# Questions at an antibody interface: a BolA family regulator from Halomicrobium

The target is a BolA family transcriptional regulator from Halomicrobium, and the binder is an antibody Fv.

Target sequence: MDTDEIERLIEAGIDGADATVTISHGTAEDDHYAARVVAPAFEGESLVDRHQRVYDALDGHMTTDIHAIEIETYTPGEAD

Starting design: VH: DVQLQESGPGLVKPSQSLSLTCTVTGYSITSSNLWNWIRQFPGNELEWMGYIAFDGETRYNPSLKSRISITRDTSKNQFFLQLNPVTTEDTATYYCARLSLVALYFDYWGQGTLVTVSA VL: DIKMTQSPSLMSASPGEKVTMTCSASSSVSYLYWYQQKPRSSPKPWIYLASNLVSGVPARFSGSGSGTSYSLTISSMEAEDAATYYCQQGNLYTSTFGAGTKLEIK

Computed backbone of the complex, before any changes:
């Protein structure tokens, strides 16, 4: 799956999110990714809740298109 | 290499407290992931009990909510199960297990410890 | 609460036979996993996200399904495949396991 398409899915699913997605190398064919997501919507949310929001935005793609994704989440204040 | 190992008493009396320790080596429990307790009854049924997350947040199976507490000691890289009070129906093999936030499955399990609850 | 129903509860297969077992959910689930457990051992992750093999799992295994209906298939049974297989659904808040399918070698 194209990393830009994953970024668009995350940003569409989380209001105000800025997502940066890269290929996480273990093997080139494994569809492993890393995502850095900054969103004001994360304010006051636990890290687990933030992770779940990202997975919800990727719903339907975590079985065939994305096999593993490492996620870091920040509020805008945390990202600075 | 990541390893989880359960420890604690194998015999507990009804109405008392069950306390177990999971010792984790090869990975810091504060770095990432969810640190779970899962039990297996004598009929082989598996029940997810709850977790403590890398950030210290806990979540519990609603069926156990009034009886369960999961805590941790980050300096020893350990997390703990407390179930109080217990009945003979709590007799099971207790596992600690890591849920990976990368691929969303229980990737590492302890060997399991049998806890028998009897008078 | 989502109930997971595995079928059959017990089955046997000869070496080389194709094996298929099923896992049904009481309502649609997004994430479905399979674990293999042998006697006196902890469960081992086997298939994740319905169809992806955990590293080291033999290629004769496959998983399929969506929504409420999932299956695990062994294309050609080997003696080492005799075990109990559990399906599990969940998200970051809860997990539910099926009761298991015990697979024996004939």

Every structure and every binding outcome described here is a computer prediction; none has been measured. Residues are numbered sequentially along each chain, with H: for the binder's heavy chain and L: for its light chain.

## CDR-L2 and CDR-L3, with the end of CDR-H3

Consider the mutant that pairs H:Leu104→Gly with L:Leu49→Gln. In the parent sequence, here the starting design, H:Leu104 in CDR-H3 packs against target Tyr55, while L:Leu49 in CDR-L2 rests on target Met62, Thr63 and His67. Does the pair raise, lower or preserve predicted binding?

Result: It is predicted to lower it by a large margin, so the parent sequence stays. The model gives no trustworthy placement for either new residue. A plausible reason is lost hydrophobic surface, since glycine has no side chain and glutamine is polar, but the pair cannot say which swap matters more.

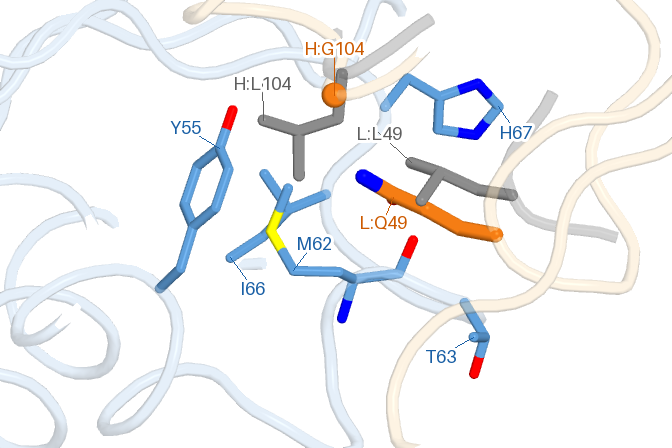
Close-up of H:Leu104→Gly and L:Leu49→Gln, with old side chains gray, new ones orange and target residues, including Tyr55, Met62, Thr63 and His67, blue. Here and below, any dashes link polar atoms that lie close in one sampled model; the text counts only contacts that most of the models share.

Does L:Leu92→Gln impair binding to the target? L:Leu92 sits in CDR-L3, packing among target Val48, His51, Gln52 and Tyr55, and its backbone hydrogen-bonds to target Gln52.

Result: Yes, predicted binding is severely impaired, and the parent sequence is unchanged. The mutant's contacts cannot be read with confidence. Glutamine is close to leucine in size but polar, so the likely problem is polarity placed where a greasy side chain had been.

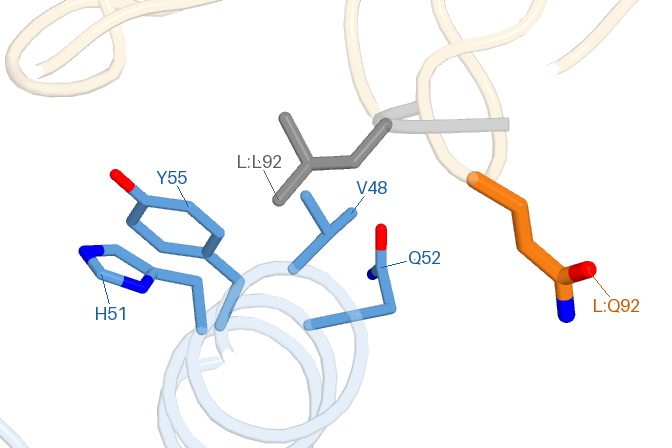
Close-up of L:Leu92→Gln, laid onto the earlier design's pose, with target Val48, His51, Gln52 and Tyr55.

Is L:Leu49→Trp likely to be harmful? This swap returns to the CDR-L2 leucine that lies on target Met62, Thr63 and His67, this time on its own.

Result: No, it is likely neutral; the prediction is about the same, and the parent sequence is kept. The tryptophan holds all three contacts and adds target Ile66 and Ala68, while the L:Tyr48 side chain gains a hydrogen bond to the backbone of target His67. The site seems to accept a larger aromatic group, though the extra contacts bring no predicted gain.

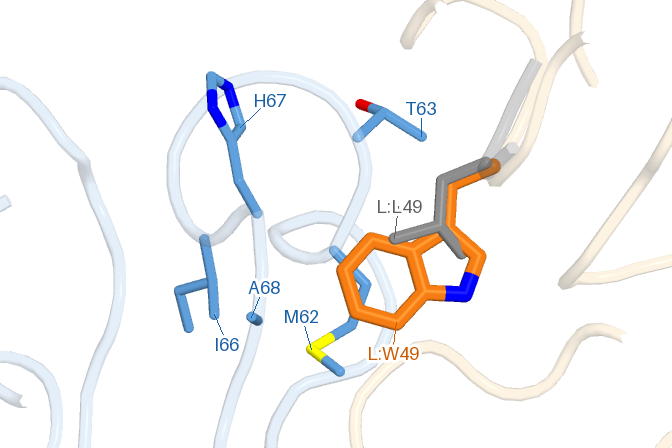
Close-up of L:Leu49→Trp, with target Met62, Thr63, Ile66, His67 and Ala68.

## CDR-H3 beside the target strand

Consider H:Leu101→Ala together with H:Val102→Glu. H:Leu101 packs on target His51 and makes a backbone hydrogen bond to target Tyr55. H:Val102 packs on target Ala68 and Glu70 and pairs backbone to backbone with target Ile69. What happens to predicted binding?

Result: It is roughly preserved, and the parent sequence stays. H:Ala101 keeps its backbone bond but loses the packing on target His51. H:Glu102 keeps the backbone pairing with target Ile69 and adds a backbone bond to target Tyr55, though its negative charge lies close to target Glu70. Retained backbone bonds may help offset these costs.

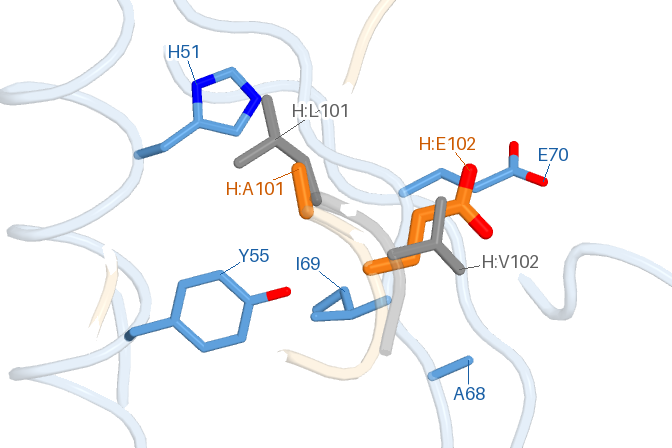
Close-up of H:Leu101→Ala and H:Val102→Glu, with target His51, Tyr55, Ala68, Ile69 and Glu70.

Does the mutant carrying H:Ser31→Gly and H:Val102→Ile impair binding? H:Ser31, in CDR-H1, has no steady contact with the target; H:Val102 has the strand contacts just described.

Result: No; predicted binding is left about the same, and the parent sequence does not change. H:Gly31 still makes no steady contact, and H:Ile102 repeats valine's packing and backbone pairing. Isoleucine is only slightly larger and equally hydrophobic, which fits the small effect.

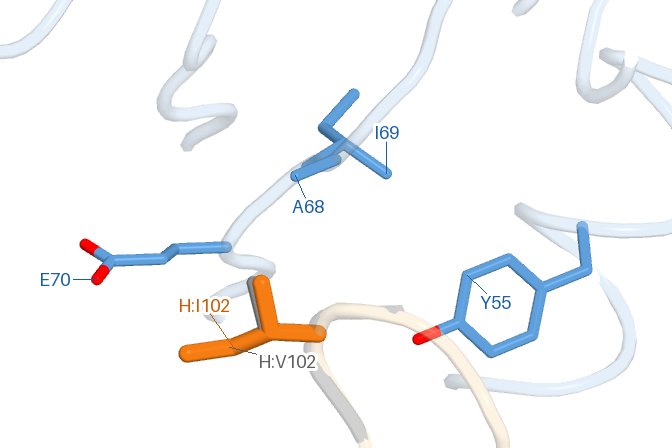
Close-up of H:Val102→Ile, with target Tyr55, Ala68, Ile69 and Glu70.

## CDR-H2, CDR-H3 and CDR-L3 around the target helix

Is H:Asp55→Trp likely to be harmful? In CDR-H2, the H:Asp55 side chain hydrogen-bonds to the backbone of target Leu47 and packs against the same residue.

Result: Yes, likely harmful: the prediction is worse, and the parent sequence is retained. H:Trp55 packs on target Leu47 and Val48 but forfeits the hydrogen bond, and H:Leu101 no longer packs on target His51. Tryptophan's bulk may disturb the neighbouring fit.

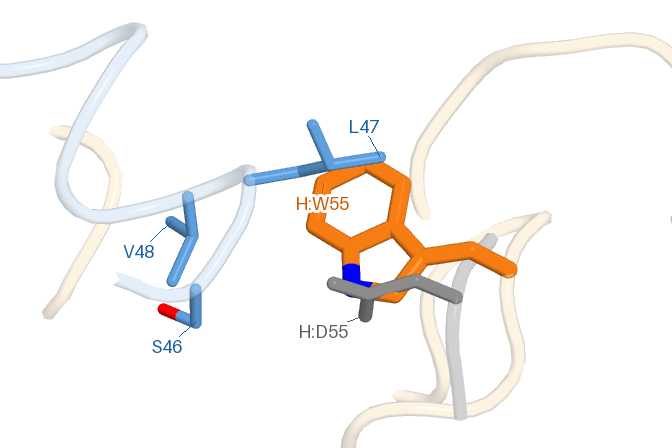
Close-up of H:Asp55→Trp, with target Ser46, Leu47 and Val48.

Consider L:Leu92→Asn, a second polar swap at the CDR-L3 leucine that packs on target Val48, His51, Gln52 and Tyr55. Does it raise, lower or preserve predicted binding?

Result: It lowers it greatly in the prediction, leaving the parent sequence in place. Again the model offers no reliable position for the new side chain. Asparagine is both smaller and more polar than leucine, so it is probably a poor replacement for that hydrophobic packing.

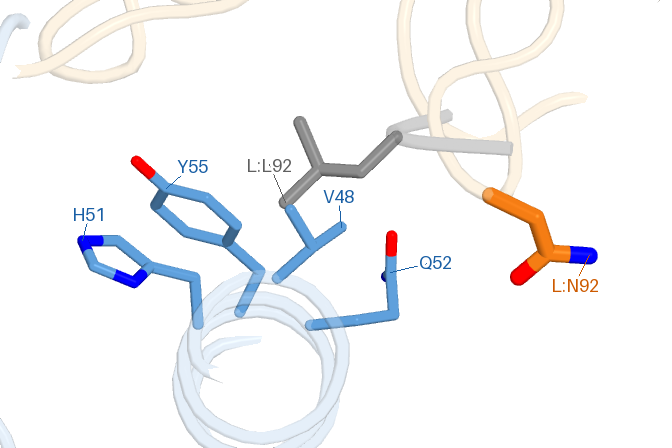
Close-up of L:Leu92→Asn, laid onto the earlier design's pose, with target Val48, His51, Gln52 and Tyr55.

Does combining H:Val102→Pro with L:Tyr93→Pro impair binding? H:Val102 has its backbone pairing with target Ile69 and packing on target Ala68 and Glu70; L:Tyr93 hydrogen-bonds to target Asp49 and packs on target Gln52.

Result: Yes, predicted binding is badly impaired, and the parent sequence remains. Neither proline is placed confidently. Proline restricts the backbone, so two of them may upset both loops, but their separate effects are unknown.

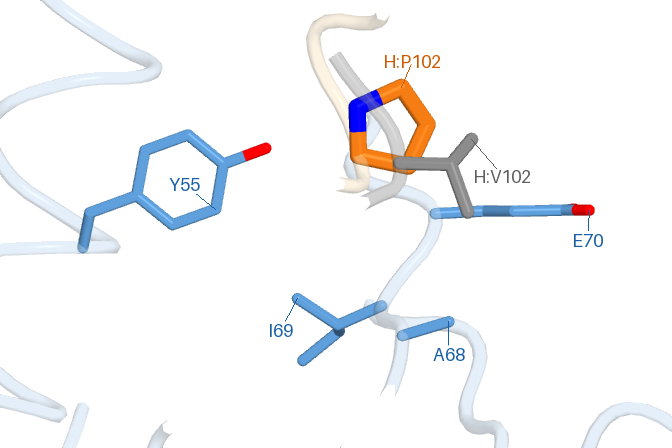
Close-up of H:Val102→Pro, laid onto the earlier design's pose, with target Tyr55, Ala68, Ile69 and Glu70.

Is the pair H:Phe54→Tyr and L:Leu92→His likely to be harmful? H:Phe54, in CDR-H2, packs on target Leu47, and L:Leu92 has its four-residue packing and backbone bond to target Gln52.

Result: Yes, likely harmful; the prediction is worse and the parent sequence stays. H:Tyr54 still packs on target Leu47. L:His92 keeps the backbone bond but packs only on target Gln52, and L:Tyr93 loses its bond to target Asp49. The reduced packing at L:92 is a likely contributor, though the swaps were not separated.

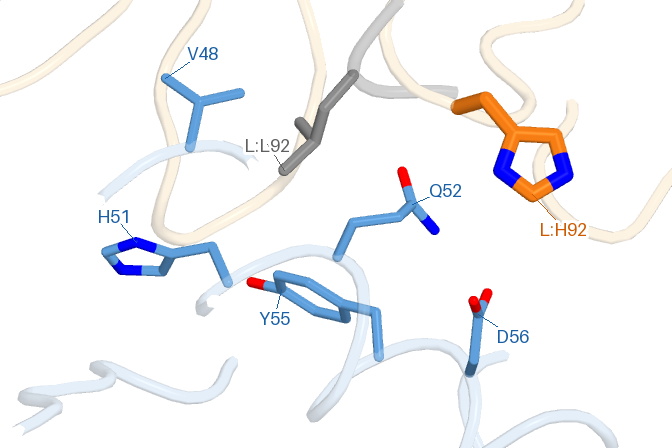
Close-up of L:Leu92→His, with target Val48, His51, Gln52, Tyr55 and Asp56.

## From CDR-H3 to CDR-H2 and CDR-H1

Consider H:Val102→Ala with H:Ala103→Gln. H:Val102 packs on target Ala68 and Glu70 and pairs with the backbone of target Ile69, while H:Ala103 only grazes target His67. Where does predicted binding go?

Result: It rises, and this mutant becomes the parent sequence. H:Ala102 keeps the backbone pairing and the packing on target Glu70; H:Gln103 now packs on target Ala68. The longer glutamine may make up for the contact the smaller alanine gives up, but credit belongs to the pair.

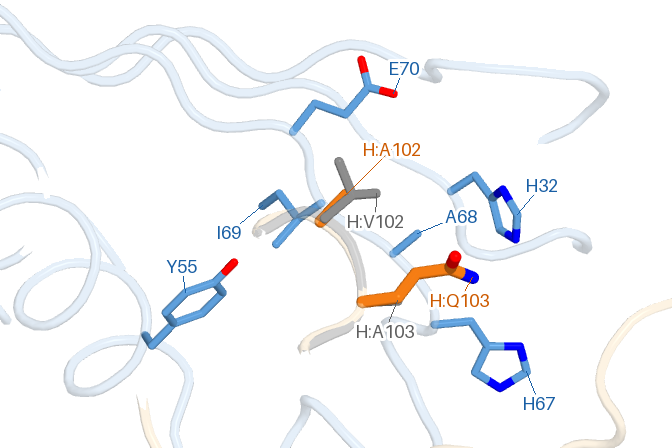
Close-up of H:Val102→Ala and H:Ala103→Gln, with target His32, Tyr55, His67, Ala68, Ile69 and Glu70.

Does the pair H:Phe54→Trp and L:Asn91→Tyr impair binding? In the new parent sequence H:Phe54 packs on target Leu47 and His51, and L:Asn91 in CDR-L3 makes only marginal contact with target Gln52.

Result: No, it improves predicted binding and is carried forward. H:Trp54 keeps both contacts, while L:Tyr91 hydrogen-bonds to target Gln52 and packs on it and target Tyr55. Some contacts vanish, including the H:Asp55 bond to the backbone of target Leu47. The added aromatic surface probably outweighs them, with the two swaps sharing the credit.

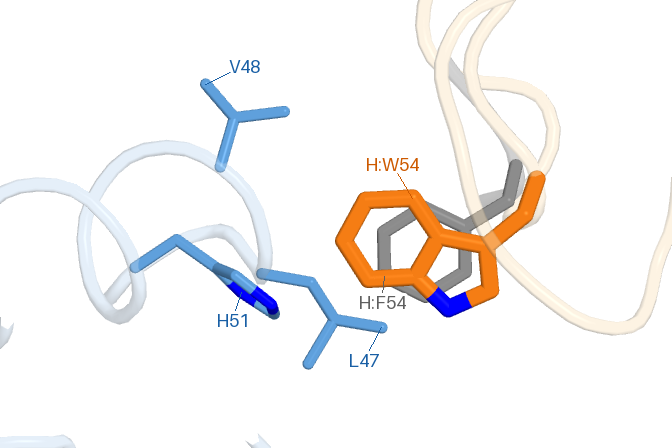
Close-up of H:Phe54→Trp, with target Leu47, Val48 and His51.

Is H:Ser32→Ile plus H:Asp55→Ser likely to be harmful? H:Ser32, in CDR-H1, has no steady target contact, and H:Asp55 now only packs on target Leu47.

Result: No, likely beneficial; the prediction is better, and the mutant becomes the parent sequence. H:Ile32 just reaches target His51 and Ile71, and H:Ser55 keeps the packing on target Leu47. H:Glu57 gains packing on target Val48 but sits near the like charge of target Asp49. These modest changes do not clearly explain the gain.

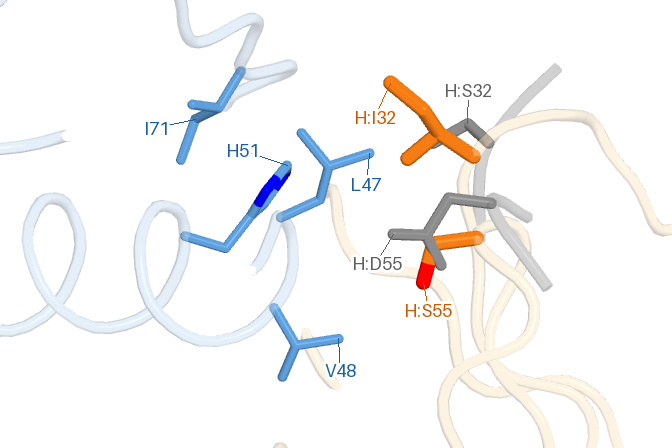
Close-up of H:Ser32→Ile and H:Asp55→Ser, with target Leu47, Val48, His51 and Ile71.

## CDR-L2 and its neighbours

Consider H:Tyr51→Leu with L:Ser51→Asp. H:Tyr51, in CDR-H2, lightly touches target Val48; L:Ser51, in CDR-L2, lightly touches target Thr64. Does the pair raise, lower or preserve predicted binding?

Result: It is predicted to lower it, so the parent sequence stays. Both faint contacts disappear. H:Leu101 gains packing on target Tyr55, but L:Leu92 loses target His51 and L:Tyr93 loses target Gln52. That lost packing may matter, though neither swap can be blamed alone.

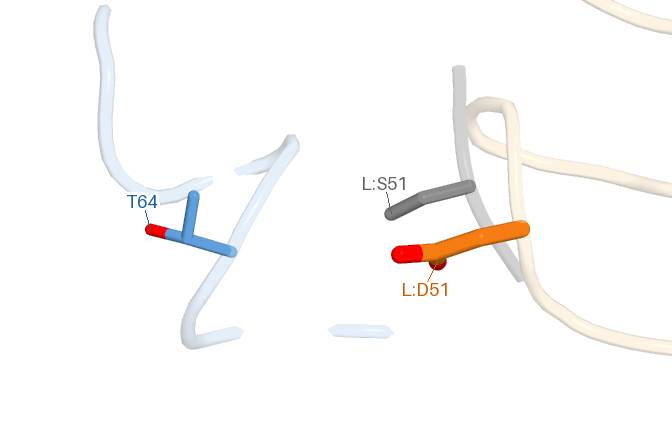
Close-up of L:Ser51→Asp, with target Thr64.

Does L:Ala50→Val impair binding? This CDR-L2 alanine has no steady contact with the target in the parent sequence.

Result: No, predicted binding improves, and the swap joins the parent sequence. L:Val50 packs on target Thr63, as does L:Tyr31, while L:Tyr48 gives up its packing on target His67. Valine's larger hydrophobic side chain likely fills space alanine left open; here a single swap accounts for the result.

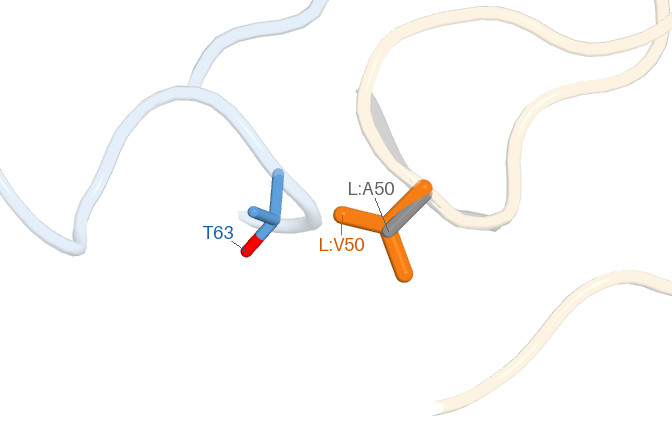
Close-up of L:Ala50→Val, with target Thr63.

Is the pair L:Ser51→Glu and L:Leu92→Lys likely to be harmful? L:Ser51 brushes target Thr63 and Thr64, and L:Leu92 packs on target Val48, His51, Gln52 and Tyr55.

Result: Yes, likely harmful; the prediction is worse and the parent sequence holds. L:Glu51 still only brushes the threonines. L:Lys92 packs on target Gln52 alone, and L:Tyr91 loses its contacts with target Gln52 and Tyr55. A charged side chain probably suits this packing site poorly, although the swaps came together.

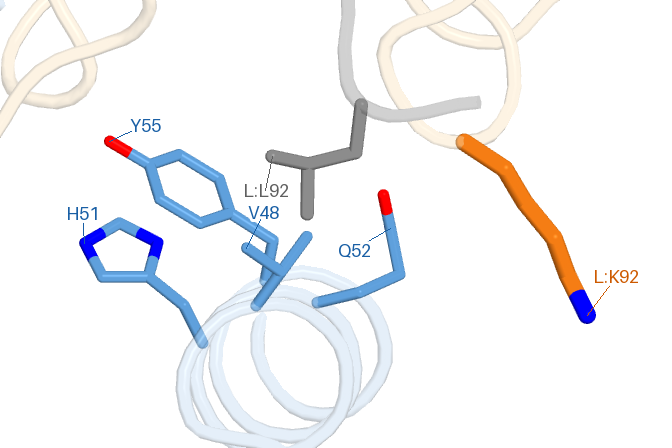
Close-up of L:Leu92→Lys, with target Val48, His51, Gln52 and Tyr55.

## CDR-H3 and the loops on either side

Consider H:Ser55→Asp with H:Ala102→Ile. H:Ser55 packs on target Leu47; H:Ala102 packs on target Glu70 and pairs with the backbone of target Ile69. Which way does predicted binding move?

Result: Sharply down, and the parent sequence is kept. Yet H:Asp55 still packs on target Leu47, and H:Ile102 keeps the backbone pairing while packing on target Ala68, Ile69 and Glu70. The contacts do not explain so large a drop.

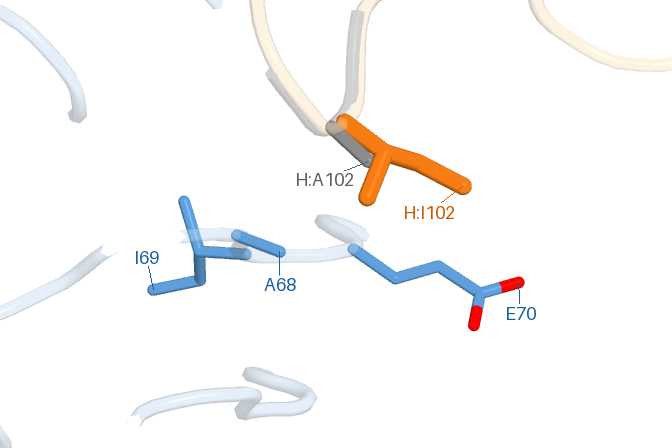
Close-up of H:Ala102→Ile, with target Ala68, Ile69 and Glu70.

Does H:Leu104→Val with L:Tyr31→Val impair binding? H:Leu104 packs on target Tyr55 and Met62, and L:Tyr31, in CDR-L1, packs on target Met62 and Thr63.

Result: Yes, predicted binding is impaired, and the parent sequence stays. H:Val104 keeps only target Tyr55, and L:Val31 merely grazes target Thr63. L:Val50 also loses its packing on target Thr63. Two smaller side chains probably leave target Met62 less well covered.

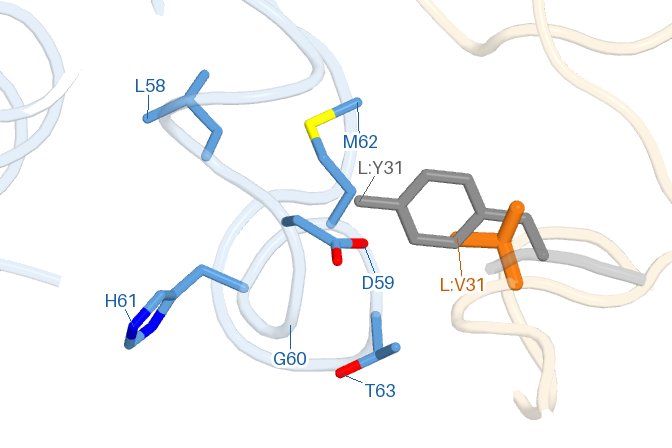
Close-up of L:Tyr31→Val, with target Leu58, Asp59, Gly60, His61, Met62 and Thr63.

Is H:Trp54→Phe with H:Ala102→Val likely to be harmful? H:Trp54 packs on target Leu47 and His51; H:Ala102 has its packing on target Glu70 and backbone pairing with target Ile69.

Result: Yes, likely harmful; the prediction is worse, and the parent sequence is not replaced. H:Phe54 loses target His51, while H:Val102 keeps its contacts and adds target Ala68. The smaller aromatic ring may cost some packing, but the pair leaves the cause open.

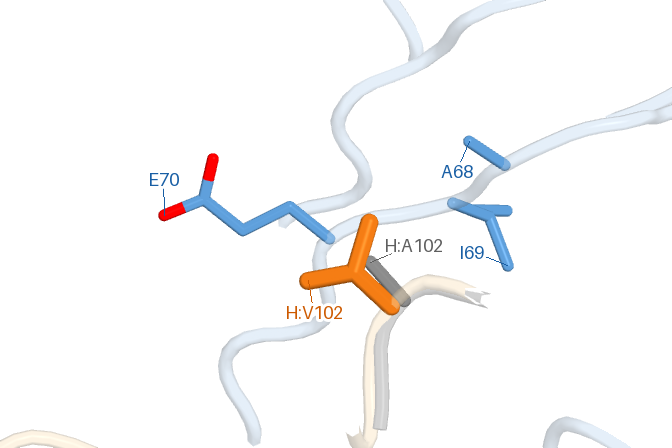
Close-up of H:Ala102→Val, with target Ala68, Ile69 and Glu70.

## The best design as a whole

The overall best is the parent sequence that gained L:Ala50→Val. It also carries H:Ser32→Ile, H:Phe54→Trp, H:Asp55→Ser, H:Val102→Ala, H:Ala103→Gln and L:Asn91→Tyr, and its predicted binding is far better than the starting design's.

Final design: VH: DVQLQESGPGLVKPSQSLSLTCTVTGYSITSINLWNWIRQFPGNELEWMGYIAWSGETRYNPSLKSRISITRDTSKNQFFLQLNPVTTEDTATYYCARLSLAQLYFDYWGQGTLVTVSA VL: DIKMTQSPSLMSASPGEKVTMTCSASSSVSYLYWYQQKPRSSPKPWIYLVSNLVSGVPARFSGSGSGTSYSLTISSMEAEDAATYYCQQGYLYTSTFGAGTKLEIK

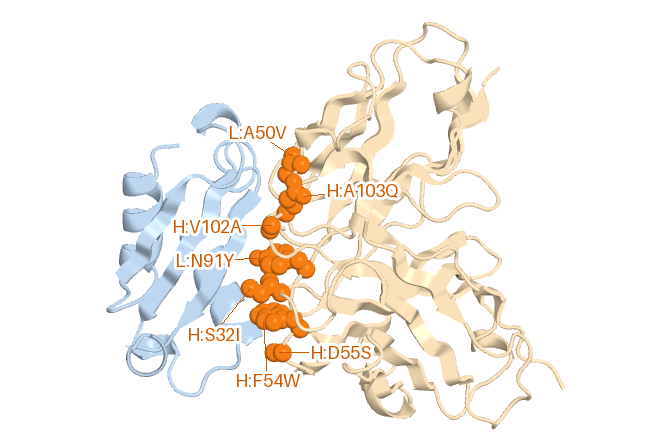
The whole final complex, with the target pale blue, the binder pale orange and the side chains that differ from the start shown as orange spheres.

## What this target wants from a binder

Which positions carry the interface? In CDR-L3, the predictions most consistently favor leucine at L:92, against target Val48, His51, Gln52 and Tyr55. Glutamine and asparagine fail there alone, and histidine and lysine fail in pairs. Beside it, tyrosine at L:91 is favored as part of a pair.

What suits the target's Leu47 and His51? A large aromatic at H:54, with tryptophan favored over phenylalanine, though only in paired swaps. At H:55, tryptophan alone is unfavorable; serine looks better than aspartate, again only in pairs. Nearby, H:Arg59 keeps a modelled salt bridge to target Asp49 throughout the final interface.

What suits the strand and the surface around target Met62 and Thr63? CDR-H3 pairs its backbone at H:102 with target Ile69. Alanine there, beside glutamine at H:103, is favored, but larger hydrophobic residues give mixed outcomes that contacts do not explain. Leucine at H:104 and tyrosine at L:31 appear useful for covering target Met62, while valine at L:50 has the clearest support, having been tried alone.

What should be avoided? Chiefly polar or charged replacements at L:92. More tentatively, the predictions also disfavor prolines at H:102 and L:93, shrinking H:104 and L:31, and acidic residues at L:51, since each of these was tested only in combination.